# Designing a minibinder for a loop patch on cysteine dioxygenase

A leucine in a surface loop is the landmark of this site on cysteine dioxygenase from Streptomyces massasporeus, with prolines, a valine and a tyrosine nearby. The binder is a 67-residue helical miniprotein. Every structure and binding effect here comes from a prediction model, and nothing is measured.

Target: MAPPQEHPGTVAEFVGLARSLAADRSQWEHLVRYDAAGRWYHRLRAGPGYEVWLLTWVPGQGSGLHNHGRSSGVLTVLAGTLTERTDVGRRVLRPGAQRVFAPGSVHQIDNDTLQPAVSLHVYHPALTPMPTHPAAHGEAHTQPGPVTA

Starting binder: MTPREREKARKLAEFEMLAAELRRARAEGDRARYRRVHAQALRVVKELYALGGLDEVSEILREHLGQ

The predicted pose of the binder on its target:
């Protein structure tokens, strides 16, 4: 049996953290950059059992269809508008909108508008995979950055 | 004017034309034309971001589409 994951807080606490950061533009606005070749991302914070990422989306950029592995997440739109697509439909996310997603949930995030968007993502546990079985294991762990929204 | 600056200027002119067409399609309720022109505008805006045209794109959108 794998040991239990350690988390510093609850989903409700991470939603609150994200809202607090979103409300204080001085924490993130000066960091915002845009990258036409691919989504720009920046790790804003790495805490016990969680990471906070800042992402930007120029018009036409998207995450592709993906899941979040073992991590839960809180997505918060800081500026602009994003569209979330799932097997049950689509949802337009305007500034201040928050989405909580469970481990293994599947979605795709796109910027369908002509203006850039900025989003904040809290992942718990952090996106870095953990080893599971010493006898079957021998490789290094994968990279730490966000692979998706 | 450098080649990059010339390309940016050309793309901004193209985007302004597309923004004006979006305004017209919206005013006429022509949803199919709006969607078609919007797709073209998305490609041009993405290119403009690569050329450093964020501020100019924003101004064109405000002027023509109220965005």
């Amino acid at each position: 049996m794998a040991p239990p994951q350690e988390h510093p807080g609850t989903v409700a606490e991470f939603v609150g953290l994200a809202r607090s950061l979103a409300a204080d533009r001085s924490q993130w606005e000066h960091l915002v950059r845009y990258d036409a070749a691919g989504r720009w991302y920046h790790r804003l914070r790495a805490g016990p059992g969680y990471e906070v990422w800042l992402l930007t989306w120029v018009p036409g950029q998207g995450s592709g269809l993906h899941n979040h592995g073992r991590s839960s997440g809180v997505l918060t739109v800081l500026a602009g508008t994003l569209t979330e697509r799932t097997d049950v439909g689509r949802r337009v996310l305007r500034p201040g909108a928050q989405r909580v997603f469970a481990p293994g949930s599947v979605h795709q995030i796109d910027n369908d508008t002509l203006q850039p968007a900025v989003s904040l993502h809290v992942y718990h546990p952090a996106l870095t995979p953990m080893p599971t079985h010493p006898a079957a294991h021998g490789e290094a762990h994968t990279q730490p950055g966000p692979v998706t929204a | 004017m450098t080649p990059r600056e010339r390309e940016k200027a050309r793309k901004l002119a193209e985007f302004e034309m597309l923004a004006a067409e979006l305004r017209r399609a919206r005013a006429e309720g022509d949803r199919a034309r709006y969607r078609r022109v919007h797709a073209q505008a998305l490609r041009v805006v993405k290119e403009l971001y690569a050329l450093g045209g964020l501020d100019e794109v924003s101004e064109i959108l405000r002027e023509h589409l109220g965005q």

That leucine is the target's L114. At the start, binder helix 2 meets it through H38, A41 and L42, and helix 3 through L61, which also reaches target Q115. Binder L42, V45 and Y49 cover target P59, Y49 also touches target V58, and binder L54 rests against target Y34.

All substitutions are in the binder, and each mutant is built on and compared with the incumbent, the best design so far.

## 1. L22D

If L22D goes ahead, the incumbent is predicted to remain the better binder by far. Both side chains only graze target L114 from helix 1, and binder H38 gains a hydrogen bond to the target's D112 backbone. These contacts don't explain the loss. Aspartate may put a charge where the helical bundle needs a nonpolar group.

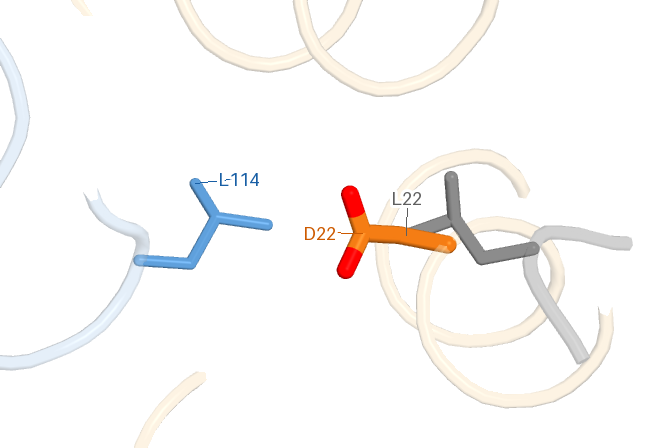
L22D beside target L114, with the old side chain gray, the new one orange and target residues blue, as in all the close-ups. Here and below, any dashes link polar atoms that lie close in one sampled model; the text counts only contacts that most of the models share.

## 2. K11L + Q67L

Binding-wise, K11L + Q67L is predicted to be improved. Position 11 in helix 1 has no lasting target contact before or after, and the C-terminal residue 67 just brushes target Q115 either way. The contacts offer no explanation, and neither substitution can be credited alone. Both carry forward in the new incumbent.

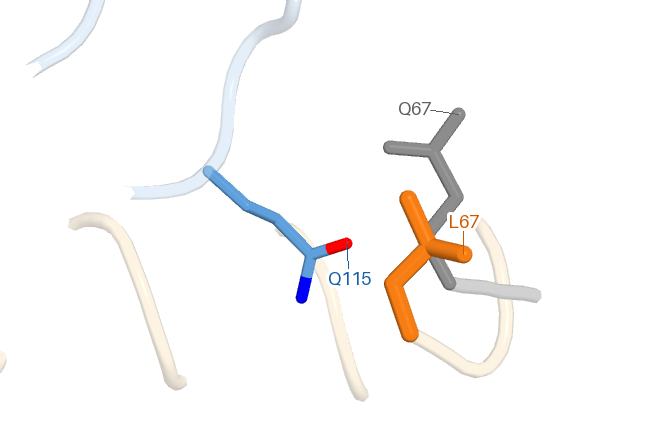
Q67L beside target Q115.

## 3. V57S + L67E

With V57S + L67E, predicted binding holds. Serine gives up the valine's faint contact from helix 3 to target L114, glutamate still skims target Q115, and binder L61 picks up contact with Q115. Tolerance of a small polar residue and a charge suggests that positions 57 and 67 supply little hydrophobic contact. The incumbent stays.

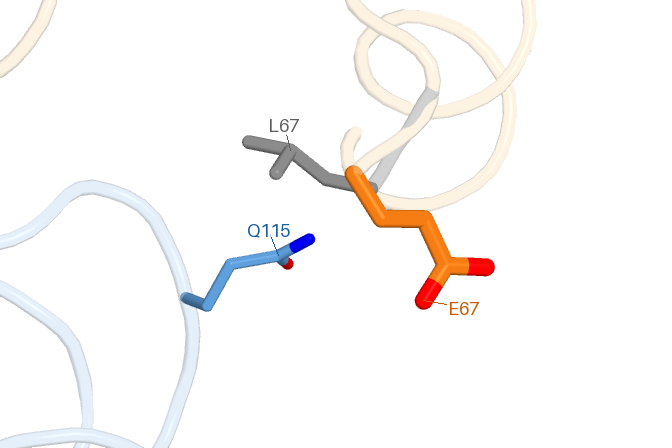
L67E beside target Q115.

## 4. L22Y + L54E

The binder with L22Y + L54E is a much weaker predicted hit than the incumbent. Tyrosine sits more firmly against target L114, and the hydrogen bond from binder H38 to the target's D112 backbone reappears. Glutamate, however, loses the leucine's hold on target Y34 and P116. A carboxylate is a poor partner for those rings, though either substitution could be responsible.

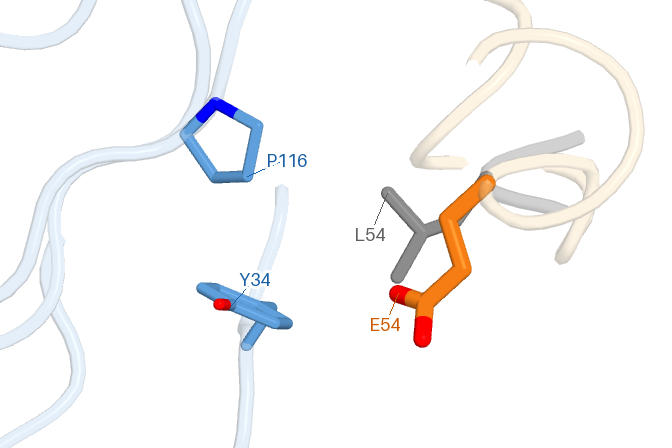
L54E with target Y34 and P116.

## 5. Y49V + V57W

The model says Y49V + V57W greatly weakens the interface. Binder Y49 lies across target V58, P59 and P116 in the incumbent, while V57 is marginal to target L114. The mutant cannot be placed reliably, so its contacts are unknown. Valine may be too short to replace the ring, tryptophan may crowd the bundle, or both.

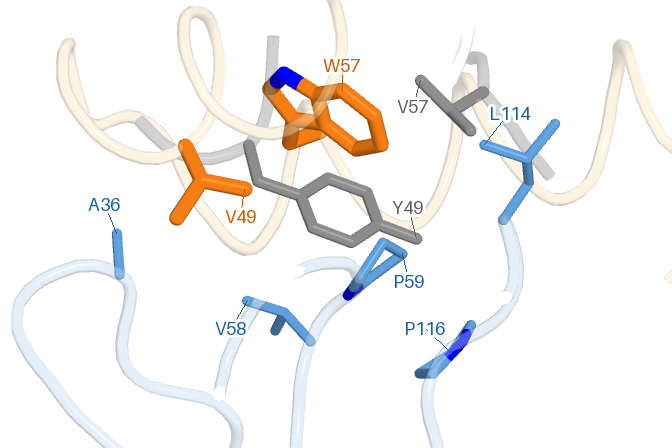
Y49V + V57W near target V58, P59, L114 and P116.

## 6. L42M

If L42M goes ahead, the incumbent is expected to be roughly matched. Methionine keeps the leucine's contacts with target P59 and L114 and extends to D112 and T113. The extra reach toward these polar residues brings no evident benefit, so L42 stays.

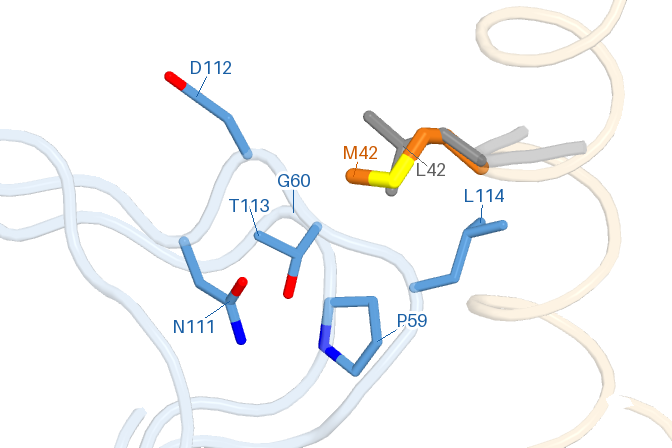
L42M with target P59, D112, T113 and L114.

## 7. L61V

In predicted binding, L61V is badly impaired. The leucine on helix 3 presses against target L114, whereas valine touches Q115 instead. The likely cost is the lost leucine-to-leucine contact, and a β-branched residue also suits a helix less well.

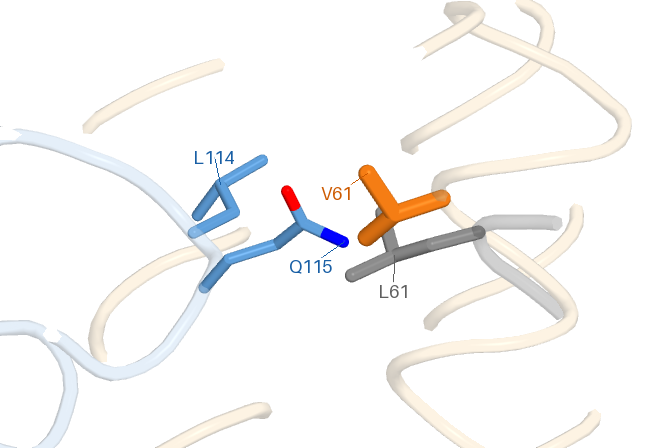
L61V with target L114 and Q115.

## 8. L42A + L67H

For L42A + L67H, predicted binding worsens. Alanine hardly reaches target P59 and L114, both of which leucine covers. Histidine makes closer contact with target Q115, and binder H38 adds target T113. A gap between P59 and L114 is the plausible cause, although L42A is not tested alone.

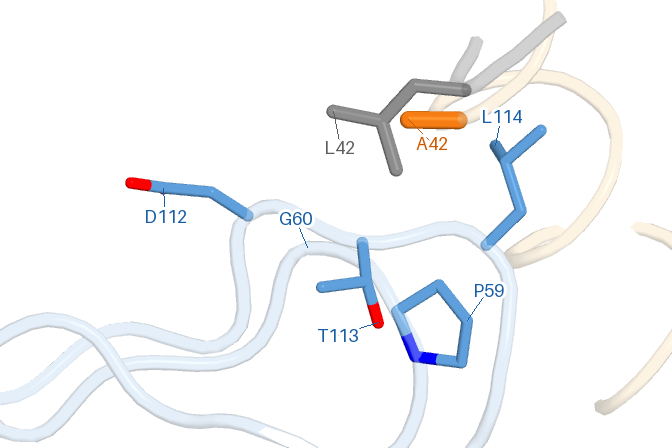
L42A with target P59 and L114.

## 9. L22V + K46L

A binder carrying L22V + K46L is modelled as a far weaker hit. In the incumbent, L22 grazes target L114 and K46 on helix 2 lies against target G60. The mutant has no dependable placement, and the causes can't be separated, but this is another loss involving L22.

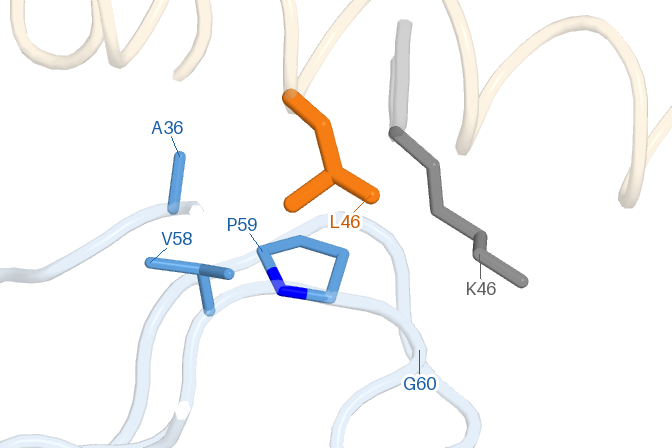
K46L near target V58, P59 and G60.

## 10. A41L + V57Y

According to the model, A41L + V57Y weakens the interface severely. Binder A41 sits directly against target L114, with V57 at that residue's fringe. No trustworthy complex emerges for the mutant. Both substitutions add bulk around L114, so crowding is a reasonable guess.

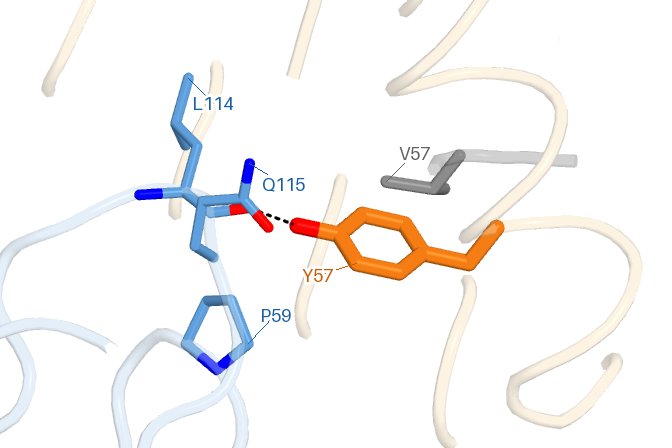
V57Y near target P59, L114 and Q115.

## 11. H38L + Y49R

With H38L + Y49R, the incumbent should remain much the better binder in the model. The pair replaces the histidine against target L114 and the tyrosine over target V58, P59 and P116, and the mutant's position is too uncertain to read contacts from. A flexible, charged arginine seems a poor replacement for a ring on that nonpolar surface, but H38L may contribute.

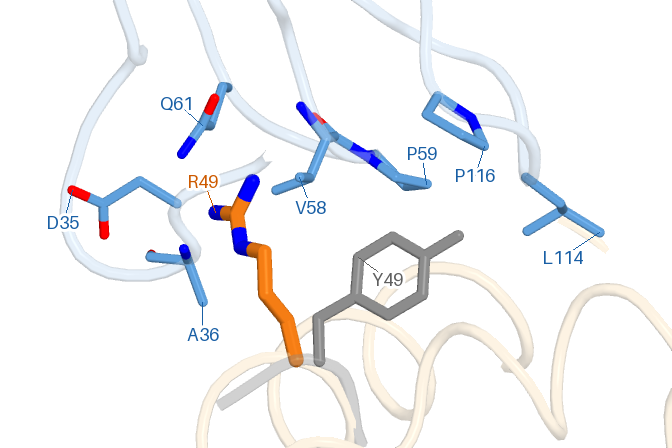
Y49R near target V58, P59 and P116, with the variant overlaid on the earlier design's pose.

## 12. A41G + V45I

For binding, A41G + V45I is computed to be heavily impaired. Glycine nearly loses the alanine's contact with target L114, while isoleucine keeps target P59 and adds L114. Binder H38 gains target T113 and the hydrogen bond to the D112 backbone. Glycine may loosen helix 2, or isoleucine may overfill the space, despite the added contacts.

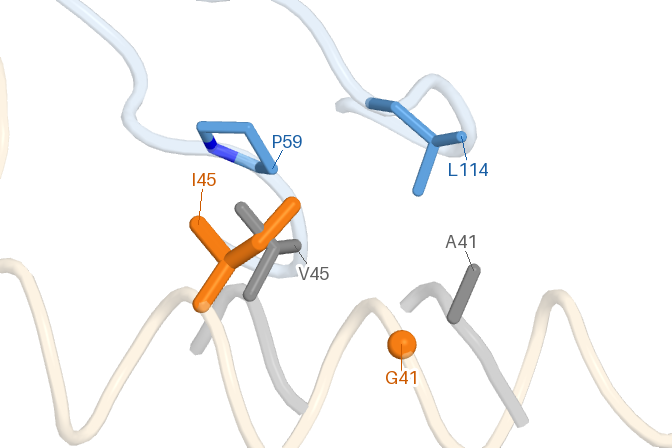
A41G + V45I with target P59 and L114.

## 13. H38T + Y49K

With H38T + Y49K, predicted binding worsens sharply. Threonine still meets target L114, but lysine trades the tyrosine's nonpolar contacts for a hydrogen bond to the target's G60 backbone, and the binder shifts. Its A41 leaves target L114, and its L42 and V45 leave target P59. Binder F15, L42 and L54 now reach target L114, T113 and G60, respectively. Y49 may hold helix 2 in register, though it is never changed alone.

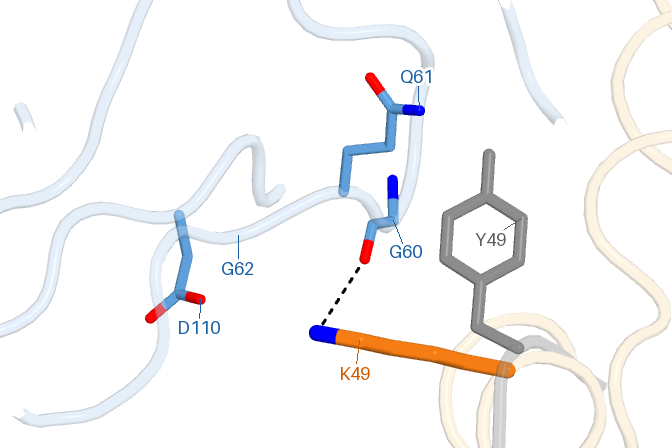
Y49K with target G60, Q61 and G62, with the old binder overlaid on the new pose.

## 14. L54M

The binder with L54M is a stronger predicted hit than the incumbent. Methionine contacts target Y34 and P116, just as leucine does, so the contacts alone don't explain the gain. Its flexible, unbranched chain may fit the rings better, and sulfur interacts favorably with aromatics. M54 carries forward in the new incumbent.

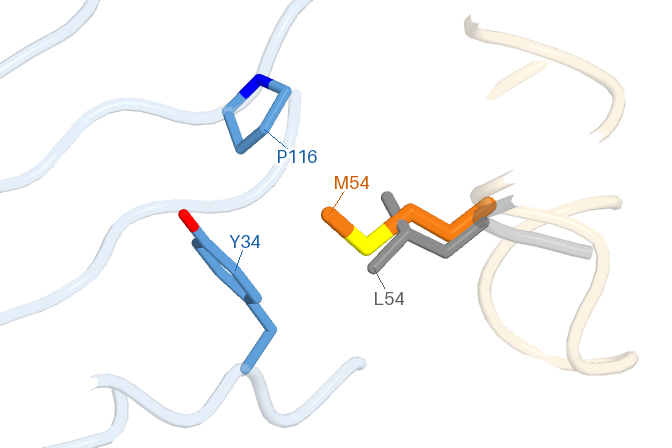
L54M with target Y34 and P116.

## 15. H38K + L42V

The model says H38K + L42V leaves the interface about as strong as before. Lysine only skims target D112 and L114, valine retains target P59 and L114, and binder A41 loses its L114 contact. Histidine is apparently dispensable in this pairing, and a smaller hydrophobe can serve at 42. Neither substitution is kept.

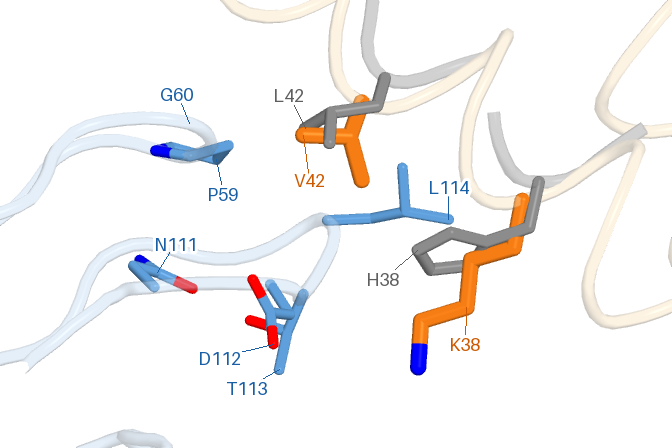
H38K + L42V with target P59, D112 and L114.

## 16. F15Y

If F15Y goes ahead, the incumbent is expected to be far the better binder. The phenylalanine on helix 1 has just a fleeting contact with target L114, and tyrosine has no steady one. That hardly accounts for so large a drop. The added hydroxyl may be unwelcome among the binder's own nonpolar side chains.

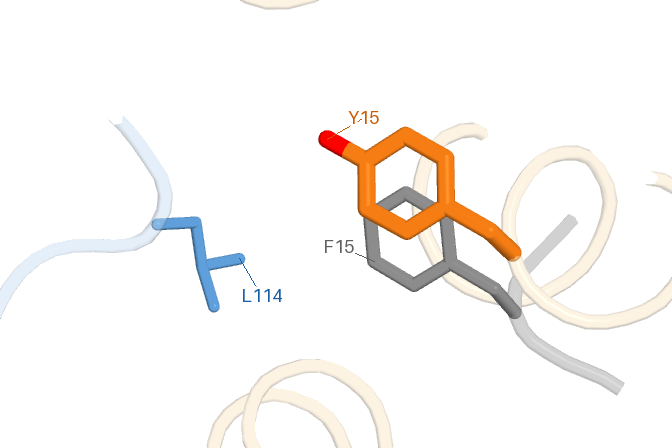
F15Y near target L114.

## 17. L42M + L61F

Binding-wise, L42M + L61F is predicted to be impaired. Methionine adds target G60, D112 and T113 to P59 and L114, phenylalanine keeps target L114 and adds Q115, and binder H38 again bonds to the target's D112 backbone. Since L42M alone is neutral on the previous incumbent, suspicion falls on F61, whose ring may fit L114 less well than leucine does.

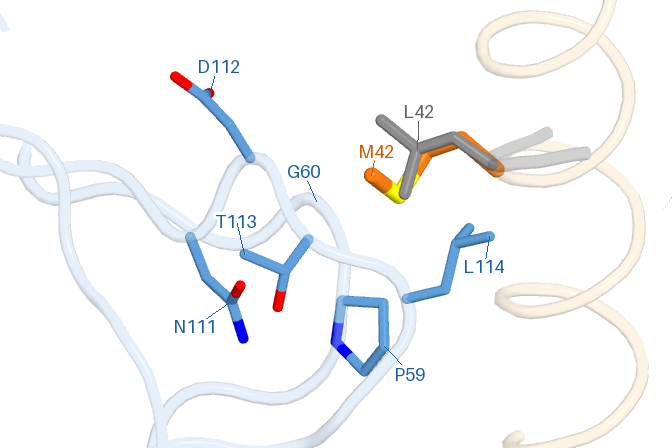
L42M with target P59, G60, D112, T113 and L114.

## 18. M54Y

With M54Y, predicted binding worsens greatly. Tyrosine keeps target Y34 but loses P116, which binder Y49 now contacts. A rigid ring presumably cannot settle against both target residues as methionine and leucine do. M54 stays.

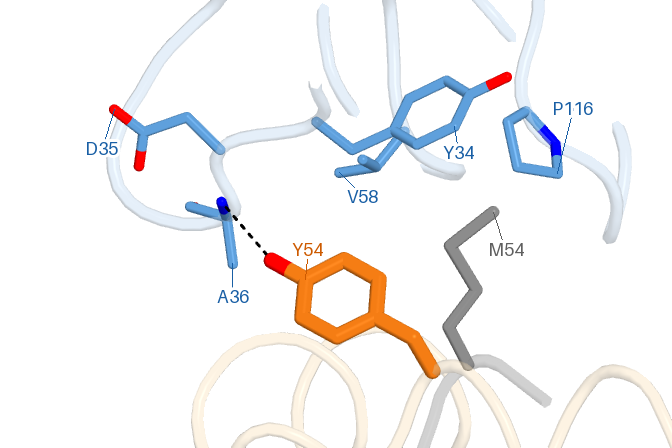
M54Y with target Y34 and P116.

## The best design

The overall best is mutant 14, which carries K11L + L54M + Q67L. It is predicted to bind far better than the starting design, with a confidently modelled interface.

Final binder: MTPREREKARLLAEFEMLAAELRRARAEGDRARYRRVHAQALRVVKELYALGGMDEVSEILREHLGL

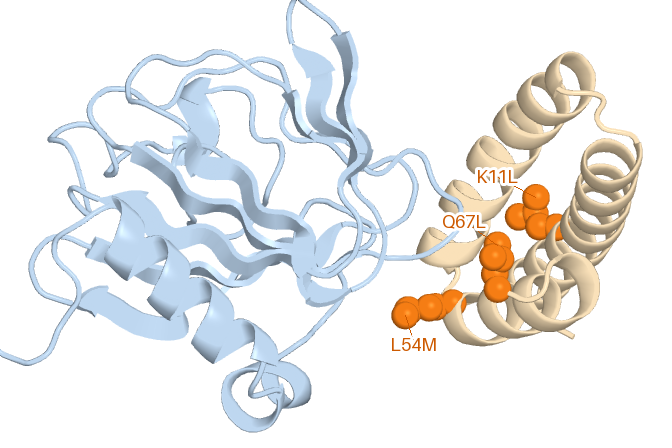
The whole final complex, with the target pale blue, the binder pale orange and side chains that differ from the start as orange spheres.

## What this target wants

The predictions favor closely fitted, mostly nonpolar contact with the target's loops. Target L114 is surrounded by binder H38, A41, L42 and L61. Leucine is preferred at 61 over valine and probably phenylalanine. Position 42, which also covers target P59, accepts leucine, methionine or, alongside H38K, valine. Alanine looks safest at 41, though the evidence comes from paired substitutions.

Over target V58, P59 and G60, the favored arrangement keeps binder V45, K46 and the ring of Y49, again on paired evidence. Against target Y34 and P116, position 54 wants a flexible hydrophobe, with methionine best among those tried.

The predictions also favor keeping binder F15 and L22 despite their scant target contact, while positions 57 and 67 tolerate polar residues. Avoid aromatics at 54 and 57, charges at 22, 49 and 54, and shrinking 41 or 42 to glycine or alanine. Extra contacts are no guarantee either: the hydrogen bond from binder H38 to the target's D112 backbone is gained only in mutants predicted to bind worse.